Side-chain substitutions in a minibinder against a cyclophilin-like fold protein

The target is a cyclophilin-like fold protein from Actinomycetes.

Target sequence: MRKRFLRAVTAAVLMSLAACTTSRDAPTIAQTTAPPTPARTAVPAATATPTMTRTPMADTRLRFSTGDAGMVVRLNDSPTSRDLVSRLPLTLTFEDFAGREKISYLPERLTRDGSPGSAPGNGSLIYYVPWGNIGFFYDADGGYDDNLVTLGTVESGLEHIDRFEGRVTVAVIH

Starting binder sequence: NKEKEKEIKNFEYFLEKFKIMKKVAEENLKKASGKEKKFYENLLKAAEEDLVEQKKKFEEKMKAL

Modelled complex:
């Protein structure tokens, strides 16, 4: 296990997860000092107006973009989904996970705050509470888990899921 | 029986994910300092606690099925 990562660290493939290290002021979260503010607190968090405790989420959509590929996700309405929106836009690093998911570990956890668990299907955007990651299932075969919060469902672009490794930008679409 | 098989598959998938996450986190810990090191330490701690809880849930579910 560690030998393969050591080889990746020392060889020409120093940048596997560090594919996000091609930028020195990188939007990549995992390689920077301490939890980079995933939402860039100076810009989106400051301009977001959190004074309203409930924003209509019925038609809120996110765009996940990598290169020329994109996925559009229709969000559900949960405390966790609202928290995610409050931190956007983000640039995250995604990786394939066990051939069933594409995931990104958030530098700061989202609130659980009573959001329900789920049994997600293919195209589900999820948040896994214990590890603090978001992700997409594309080969789901799991049961219900209290700690697996579904945030929404991909409406378009799931056919591009194989492209979603490395740097991905996430933003709200109106 | 199908319910038991599904739960076994789910738990095996969790274990596979846990092993991958742990490998990556331990590699990054060797190189990390400051807040980055703290991040991976916290992730590993949370993941170990999650493993304990997942084992407990799995055992309880198998007992009920």
């Amino acid at each position: 296990m560690r030998k393969r990562f050591l080889r990746a660290v020392t060889a020409a493939v120093l940048m596997s997860l560090a594919a996000c290290t091609t930028s020195r002021d990188a939007p990549t979260i995992a390689q920077t000092t301490a939890p980079p503010t995933p939402a860039r607190t100076a810009v989106p968090a400051a301009t977001a107006t959190p004074t309203m405790t409930r924003t209509p989420m019925a038609d809120t959509r996110l765009r996940f973009s990598t290169g020329d590929a994109g996925m559009v996700v229709r969000l559900n309405d949960s405390p966790t989904s609202r928290d995610l929106v409050s931190r956007l836009p983000l640039t995250l690093t995604f990786e394939d996970f066990a051939g069933r998911e594409k995931i990104s570990y958030l530098p700061e956890r989202l609130t659980r705050d009573g959001s329900p668990g789920s049994a997600p299907g293919n195209g589900s955007l999820i948040y896994y509470v214990p590890w603090g990651n978001i992700g997409f299932f594309y080969d789901a075969d799991g049961g219900y888990d209290d700690n697996l919060v579904t945030l929404g469902t991909v409406e378009s672009g799931l056919e591009h899921i194989d492209r979603f490794e490395g740097r991905v930008t996430v933003a709200v679409i109106h | 029986n199908k319910e038991k098989e599904k739960e076994i598959k789910n738990f095996e998938y969790f274990l596979e994910k846990f092993k991958i996450m742990k490998k990556v986190a331990e590699e990054n810990l060797k190189k990390a300092s400051g807040k980055e090191k703290k991040f991976y330490e916290n992730l590993l701690k949370a993941a170990e606690e999650d493993l304990v809880e997942q084992k407990k849930k799995f055992e309880e579910k198998m007992k009920a099925l």

Every structure and every change in binding described here is a prediction, and none has been measured.

The first step, Glu36Leu in the binder's second helix, ranks lower than the starting design, which remains the template. Neither side chain keeps steady contact with the target. The binder settles a little differently, but the contacts do not explain the loss.

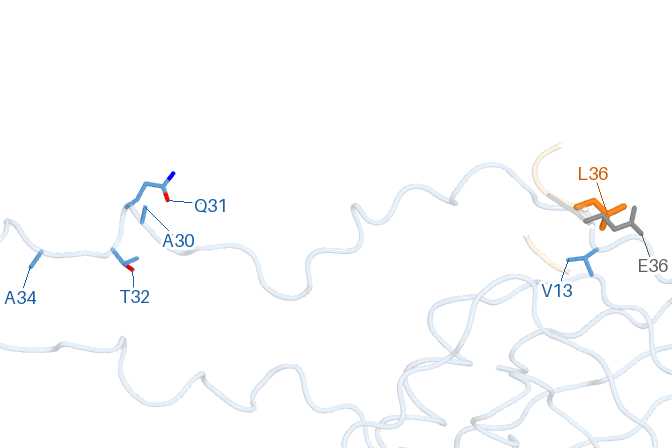
Glu36Leu with target Val13, Gln31 and Thr32, showing the old side chain in gray, the new one in orange and target residues in blue. Here and below, any dashes link polar atoms that lie close in one sampled model; the text counts only contacts that most of the models share.

Glu36Lys, at the same position, ranks far lower and is dropped. The charge is reversed and the binder can no longer be placed reliably, although the glutamate has no stable target partner to lose.

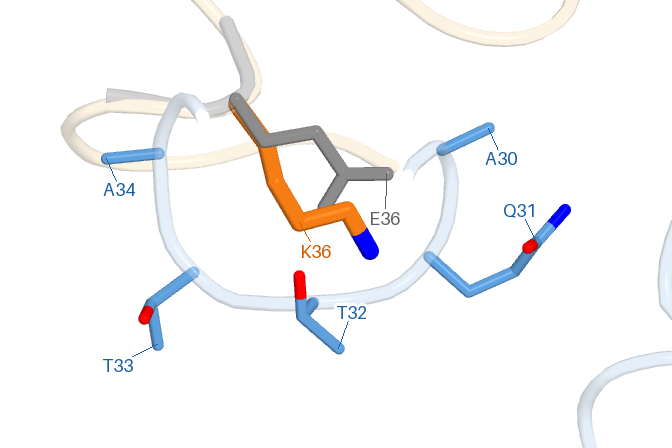
Glu36Lys with target Ala30, Gln31 and Thr32.

With Lys31Tyr in the first helix, the ranking is about level and the template stays. The lysine has no lasting target contact, and the tyrosine only grazes target Leu14, probably burying too little of its ring to matter.

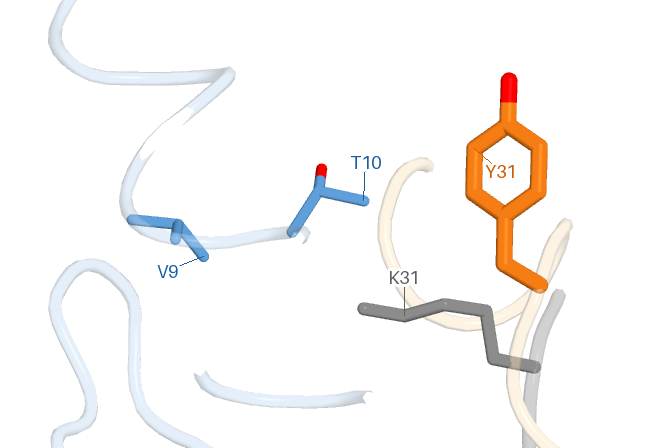
Lys31Tyr with target Val9 and Thr10.

Asn10Thr, Phe14Leu and Lys17Trp together rank far lower, leaving no dependable model of the complex. In the template, binder Asn10 just brushes target Asp141 and Gly143, while binder Phe14 rests against target Trp131. Binder Lys17 lies along target Phe97 and Trp131 and forms a salt bridge with Glu101. Giving up an aromatic contact and a charge pair could be costly, though no single substitution can be blamed. All are discarded.

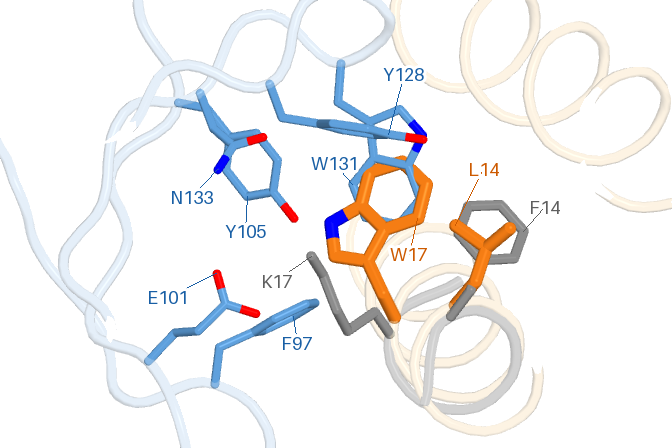
Lys17Trp and Phe14Leu with target Phe97, Glu101 and Trp131.

Phe18Tyr, also in the first helix, ranks lower and is not kept. Both rings lean on target Trp131, but with tyrosine the binder moves and its Phe14 loses contact with that tryptophan. The added hydroxyl may disturb the close fit around the indole ring.

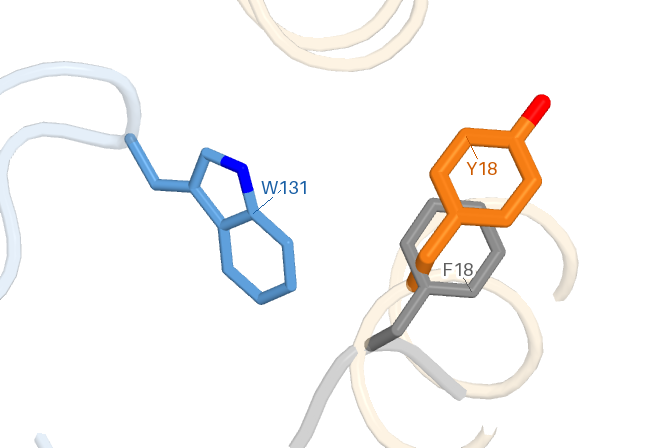
Phe18Tyr with target Trp131.

Lys23Val ranks higher and becomes the template. This first-helix position has no steady target partner before or after. The binder's placement adjusts, so the benefit may be indirect, but no contact of the valine accounts for it.

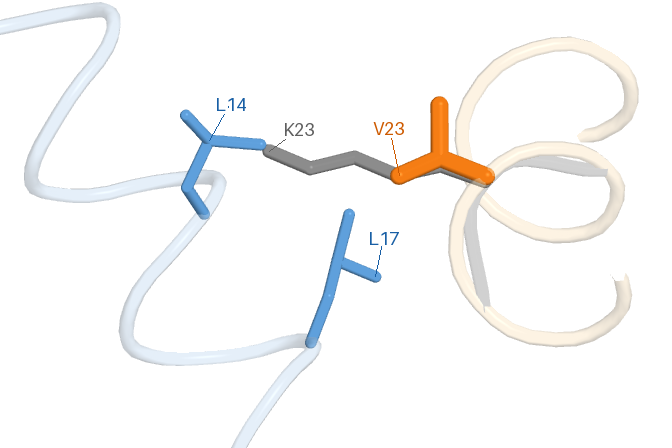
Lys23Val with target Leu14 and Leu17.

For Tyr13Lys the ranking is far lower, with no trustworthy placement of the binder. The template's tyrosine, which stays, lies against target Ala98, Arg100 and Glu101 and hydrogen-bonds to Glu101. Lysine could in principle pair with that glutamate, but it lacks the broad ring and would bring positive charge near Arg100, which may explain the loss.

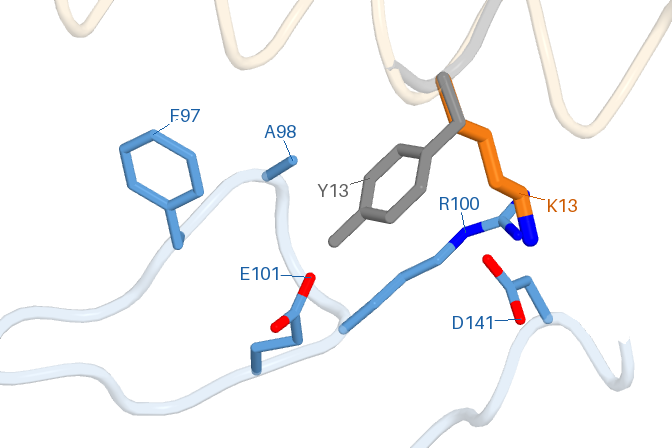
Tyr13Lys with target Ala98, Arg100 and Glu101.

The next step, Glu16Leu in the first helix, ranks higher and joins Val23 in the template. The glutamate only skims target Ala98, and the leucine holds no steady contact as the binder resettles. Leucine favors helices and removes a charge from the interface edge, either of which might help, though the contacts offer no explanation.

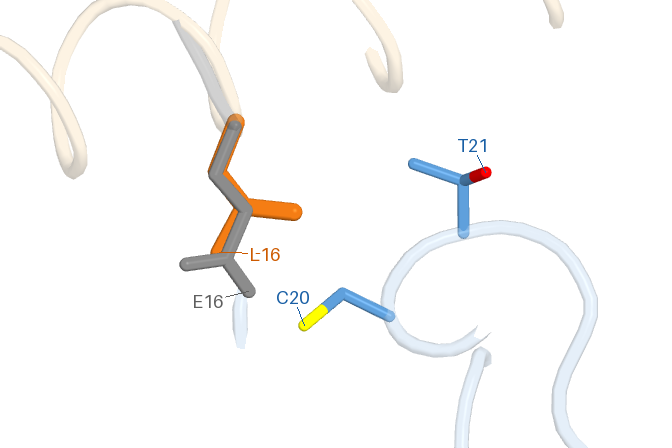
Glu16Leu with target Cys20 and Thr21.

Glu36Arg leaves the ranking essentially unchanged and is not adopted. Like the glutamate, the arginine finds no lasting target partner. The template has changed since lysine was tried here, but positive charge alone now seems an unlikely reason for that earlier drop.

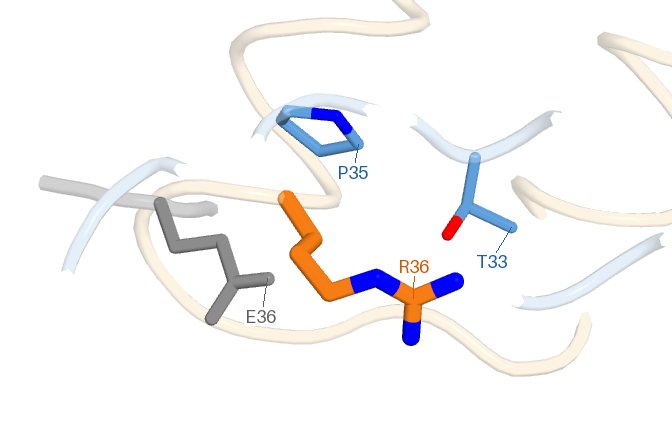
Glu36Arg with target Thr33 and Pro35.

Ala47Leu, in the second helix, ranks far lower, so the template keeps alanine. Both residues touch target Trp131, but the interface rearranges with the larger one. Binder Ile20 trades target Ala98 for Val9, binder Met21 reaches target Tyr105 as binder Phe39 leaves it, and binder Tyr13 gains a hydrogen bond to the backbone of target Phe97. With these neighbors, leucine may crowd the space around Trp131.

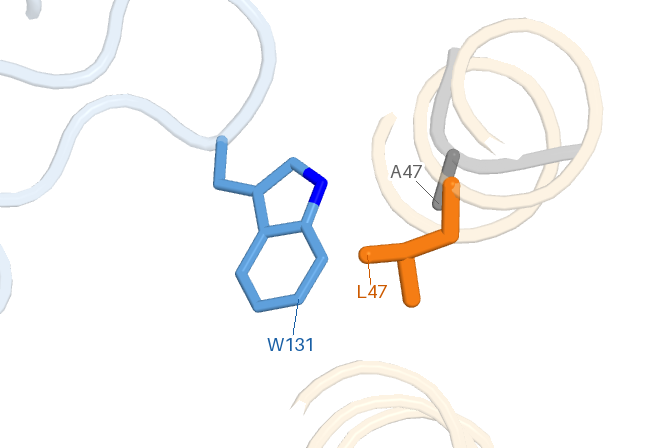
Ala47Leu with target Trp131.

Combining Phe14Ser, Leu16Phe and Ile20Tyr gives a design that ranks far lower and cannot be modelled convincingly on the target. Serine removes the binder ring that meets target Trp131, and tyrosine puts a bulkier group where binder Ile20 fits against target Phe97 and Ala98. Binder Leu16 has no steady contact to lose. The effects cannot be separated, and the template stands.

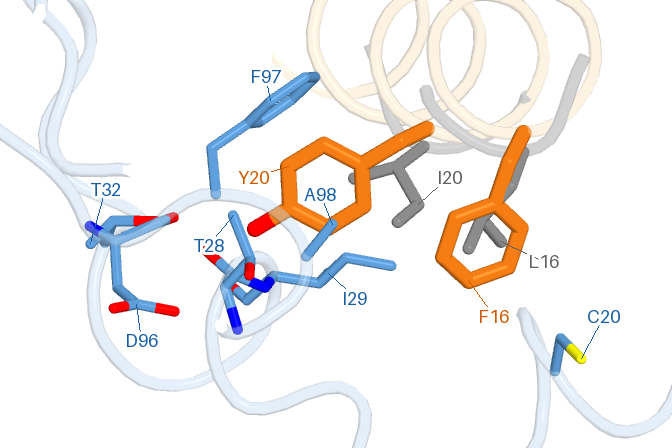
Ile20Tyr and Leu16Phe with target Asp96, Phe97 and Ala98.

Leu16Pro, Lys17Val and Asp50Trp rank far lower as a set and are left behind. The binder takes up a different position, where neither Pro16 nor Val17 holds the target, and the old lysine's contact with target Phe97 and salt bridge to Glu101 are gone. In the template's second helix, Asp50 hydrogen-bonds to target Tyr128 and Trp131 and nestles against Pro130, whereas the new tryptophan meets target Phe5. Lost polar anchors and a helix-breaking proline are both plausible causes.

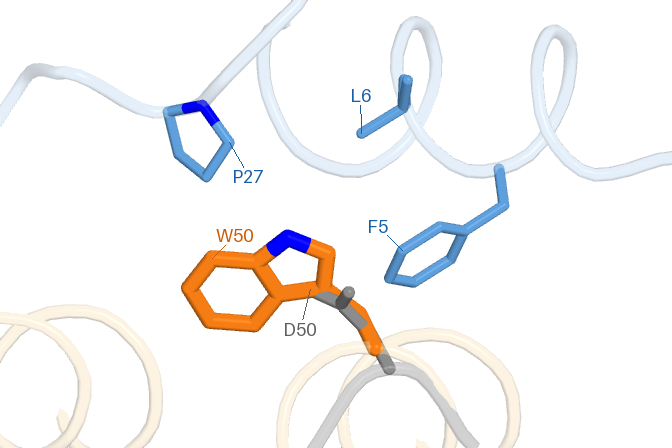
Asp50Trp with target Phe5, Leu6 and Pro27.

Lys17Arg on its own ranks far lower. Arginine preserves the contact with target Phe97 and the salt bridge to Glu101, but the binder is displaced. Its Ile20 leaves target Ala98, and its Phe39 and Leu43 leave target Tyr105, which its Met21 now touches. The larger guanidinium group may satisfy the glutamate only at the expense of packing elsewhere, and lysine is retained.

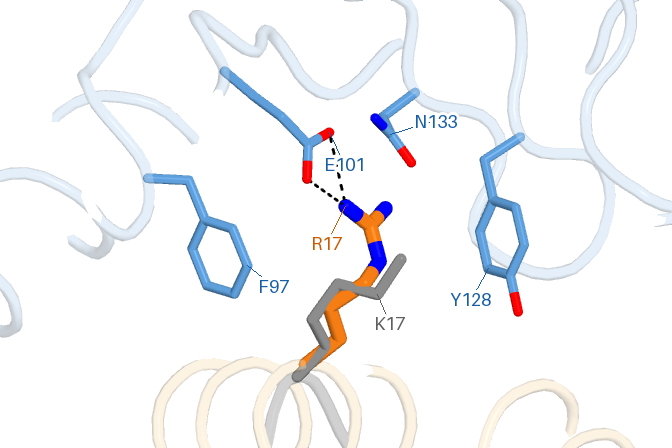
Lys17Arg with target Phe97, Glu101 and Tyr128.

The step combining Ile20Leu, Phe39Arg and Gln54Asp ranks far lower, yields no credible bound arrangement and is not carried forward. It reshapes the binder side chain against target Phe97 and Ala98 and replaces the ring against target Tyr105 with a charged group. It also swaps a glutamine that hydrogen-bonds to target Tyr128 and Asp145 for an acid that could repel Asp145. Any of these might contribute.

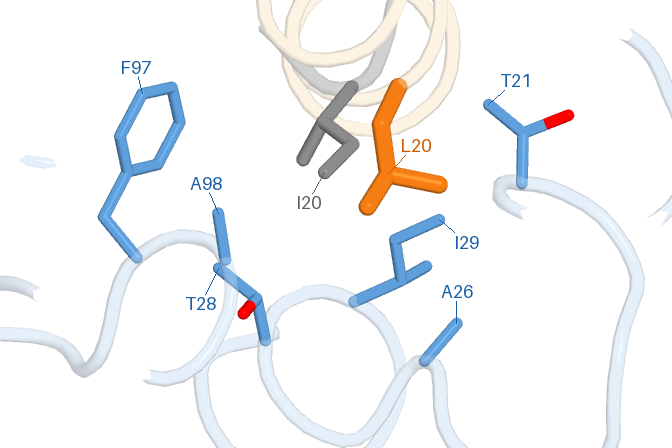
Ile20Leu with target Phe97 and Ala98.

Asn10Arg, Met21Ala and Ala47Leu together rank higher and form the new template. Where the asparagine only brushes the target loop around Asp141, arginine lies against Asp141 and Gly143 and makes a salt bridge with Asp141. Binder Ala21 still touches target Phe97 and Trp131, as the methionine did, and binder Leu47 touches Trp131. Binder Phe18 and Leu43 lose their packing against that tryptophan, while binder Tyr13 gains the hydrogen bond to the backbone of target Phe97.

Since Ala47Leu alone ranks far lower, its effect appears to depend on its companions. Shrinking binder residue 21 may make room for leucine beside target Trp131, or the new salt bridge may outweigh its cost. No variant separates these possibilities.

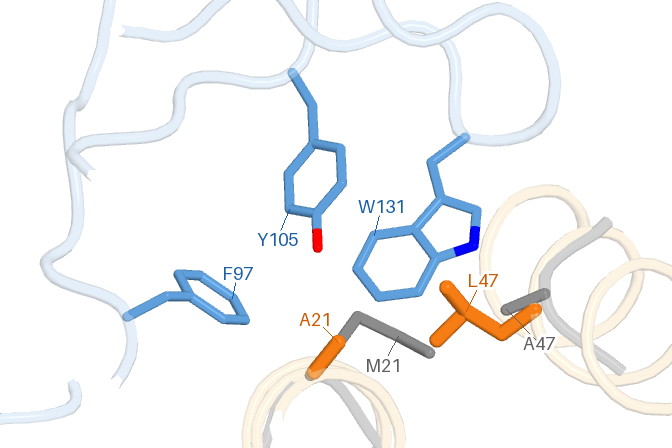
Met21Ala and Ala47Leu with target Phe97, Tyr105 and Trp131.

With Phe18Glu, Glu36Gln and Leu43Met, the design ranks far lower and its position on the target becomes uncertain, so the template is unchanged. Binder Phe18 and Glu36 by now only graze target Trp131 and Val13, respectively, while binder Leu43 rests on target Tyr105. A charge beside the indole or a more flexible chain against the tyrosine could be responsible, but neither is tested alone.

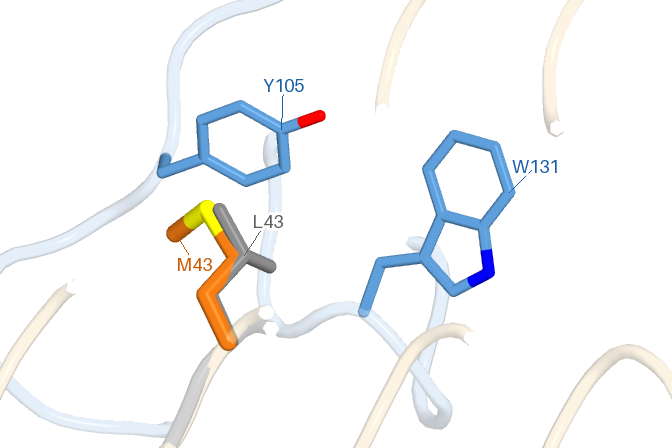
Leu43Met with target Tyr105 and Trp131.

Lys17Arg, Phe39Tyr and Asp50Glu jointly rank far lower and are set aside. The binder docks differently, with its Arg17 leaving target Phe97 and Glu101 to lie against Tyr128 and Trp131 and pair with Asp145. Binder residue 39 moves from target Tyr105 to Arg109. Binder Glu50 lacks the aspartate's hydrogen bonds to target Tyr128 and Trp131 and sits near the like charge of Asp145. Each substitution is conservative, which suggests that exact side-chain size and reach matter here.

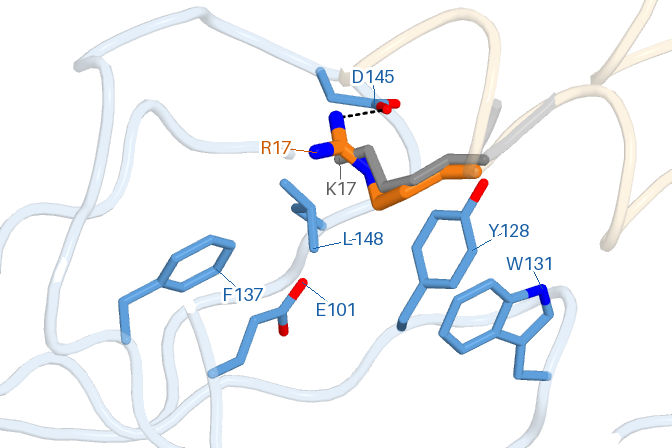
Lys17Arg with target Glu101, Tyr128, Trp131 and Asp145.

The best design carries Asn10Arg, Glu16Leu, Met21Ala, Lys23Val and Ala47Leu. It ranks far higher than the starting binder, and its interface is predicted with confidence.

Final binder sequence: NKEKEKEIKRFEYFLLKFKIAKVVAEENLKKASGKEKKFYENLLKALEEDLVEQKKKFEEKMKAL

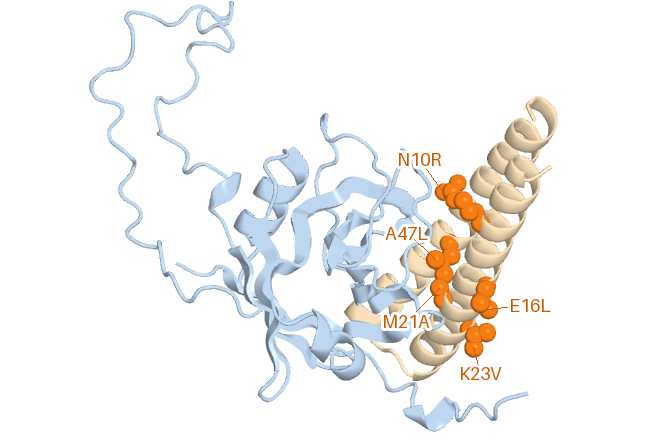
The final complex, with the target in pale blue, the binder in pale orange and side chains that differ from the start as orange spheres.

The predictions favor a snug, mostly nonpolar surround for target Trp131, supplied by binder Phe14, Ala21 and Leu47, with that leucine favored only in the company of Ala21 and Arg10. Binder Ile20 covers target Phe97, and binder Phe39 and Leu43 cover target Tyr105. Uncharged residues are preferred at binder positions 16 and 23, where Leu16 ends up against target Ala98 and Val23 helps for reasons the contacts do not show.

Around this core, the models favor polar groups with the appropriate reach. Binder Tyr13 and Lys17 engage target Glu101, binder Asp50 hydrogen-bonds to target Tyr128 and Trp131, and binder Gln54 also bonds to Tyr128. Binder Arg10 and Lys57 pair with target Asp141 and Asp146, respectively. Support is most direct for tyrosine at 13 and lysine at 17, where single substitutions rank far lower. The predictions argue against adding bulk beside target Trp131 without compensating changes, against lysine or leucine at binder position 36 and, more tentatively, against bringing acidic groups close to target Asp145.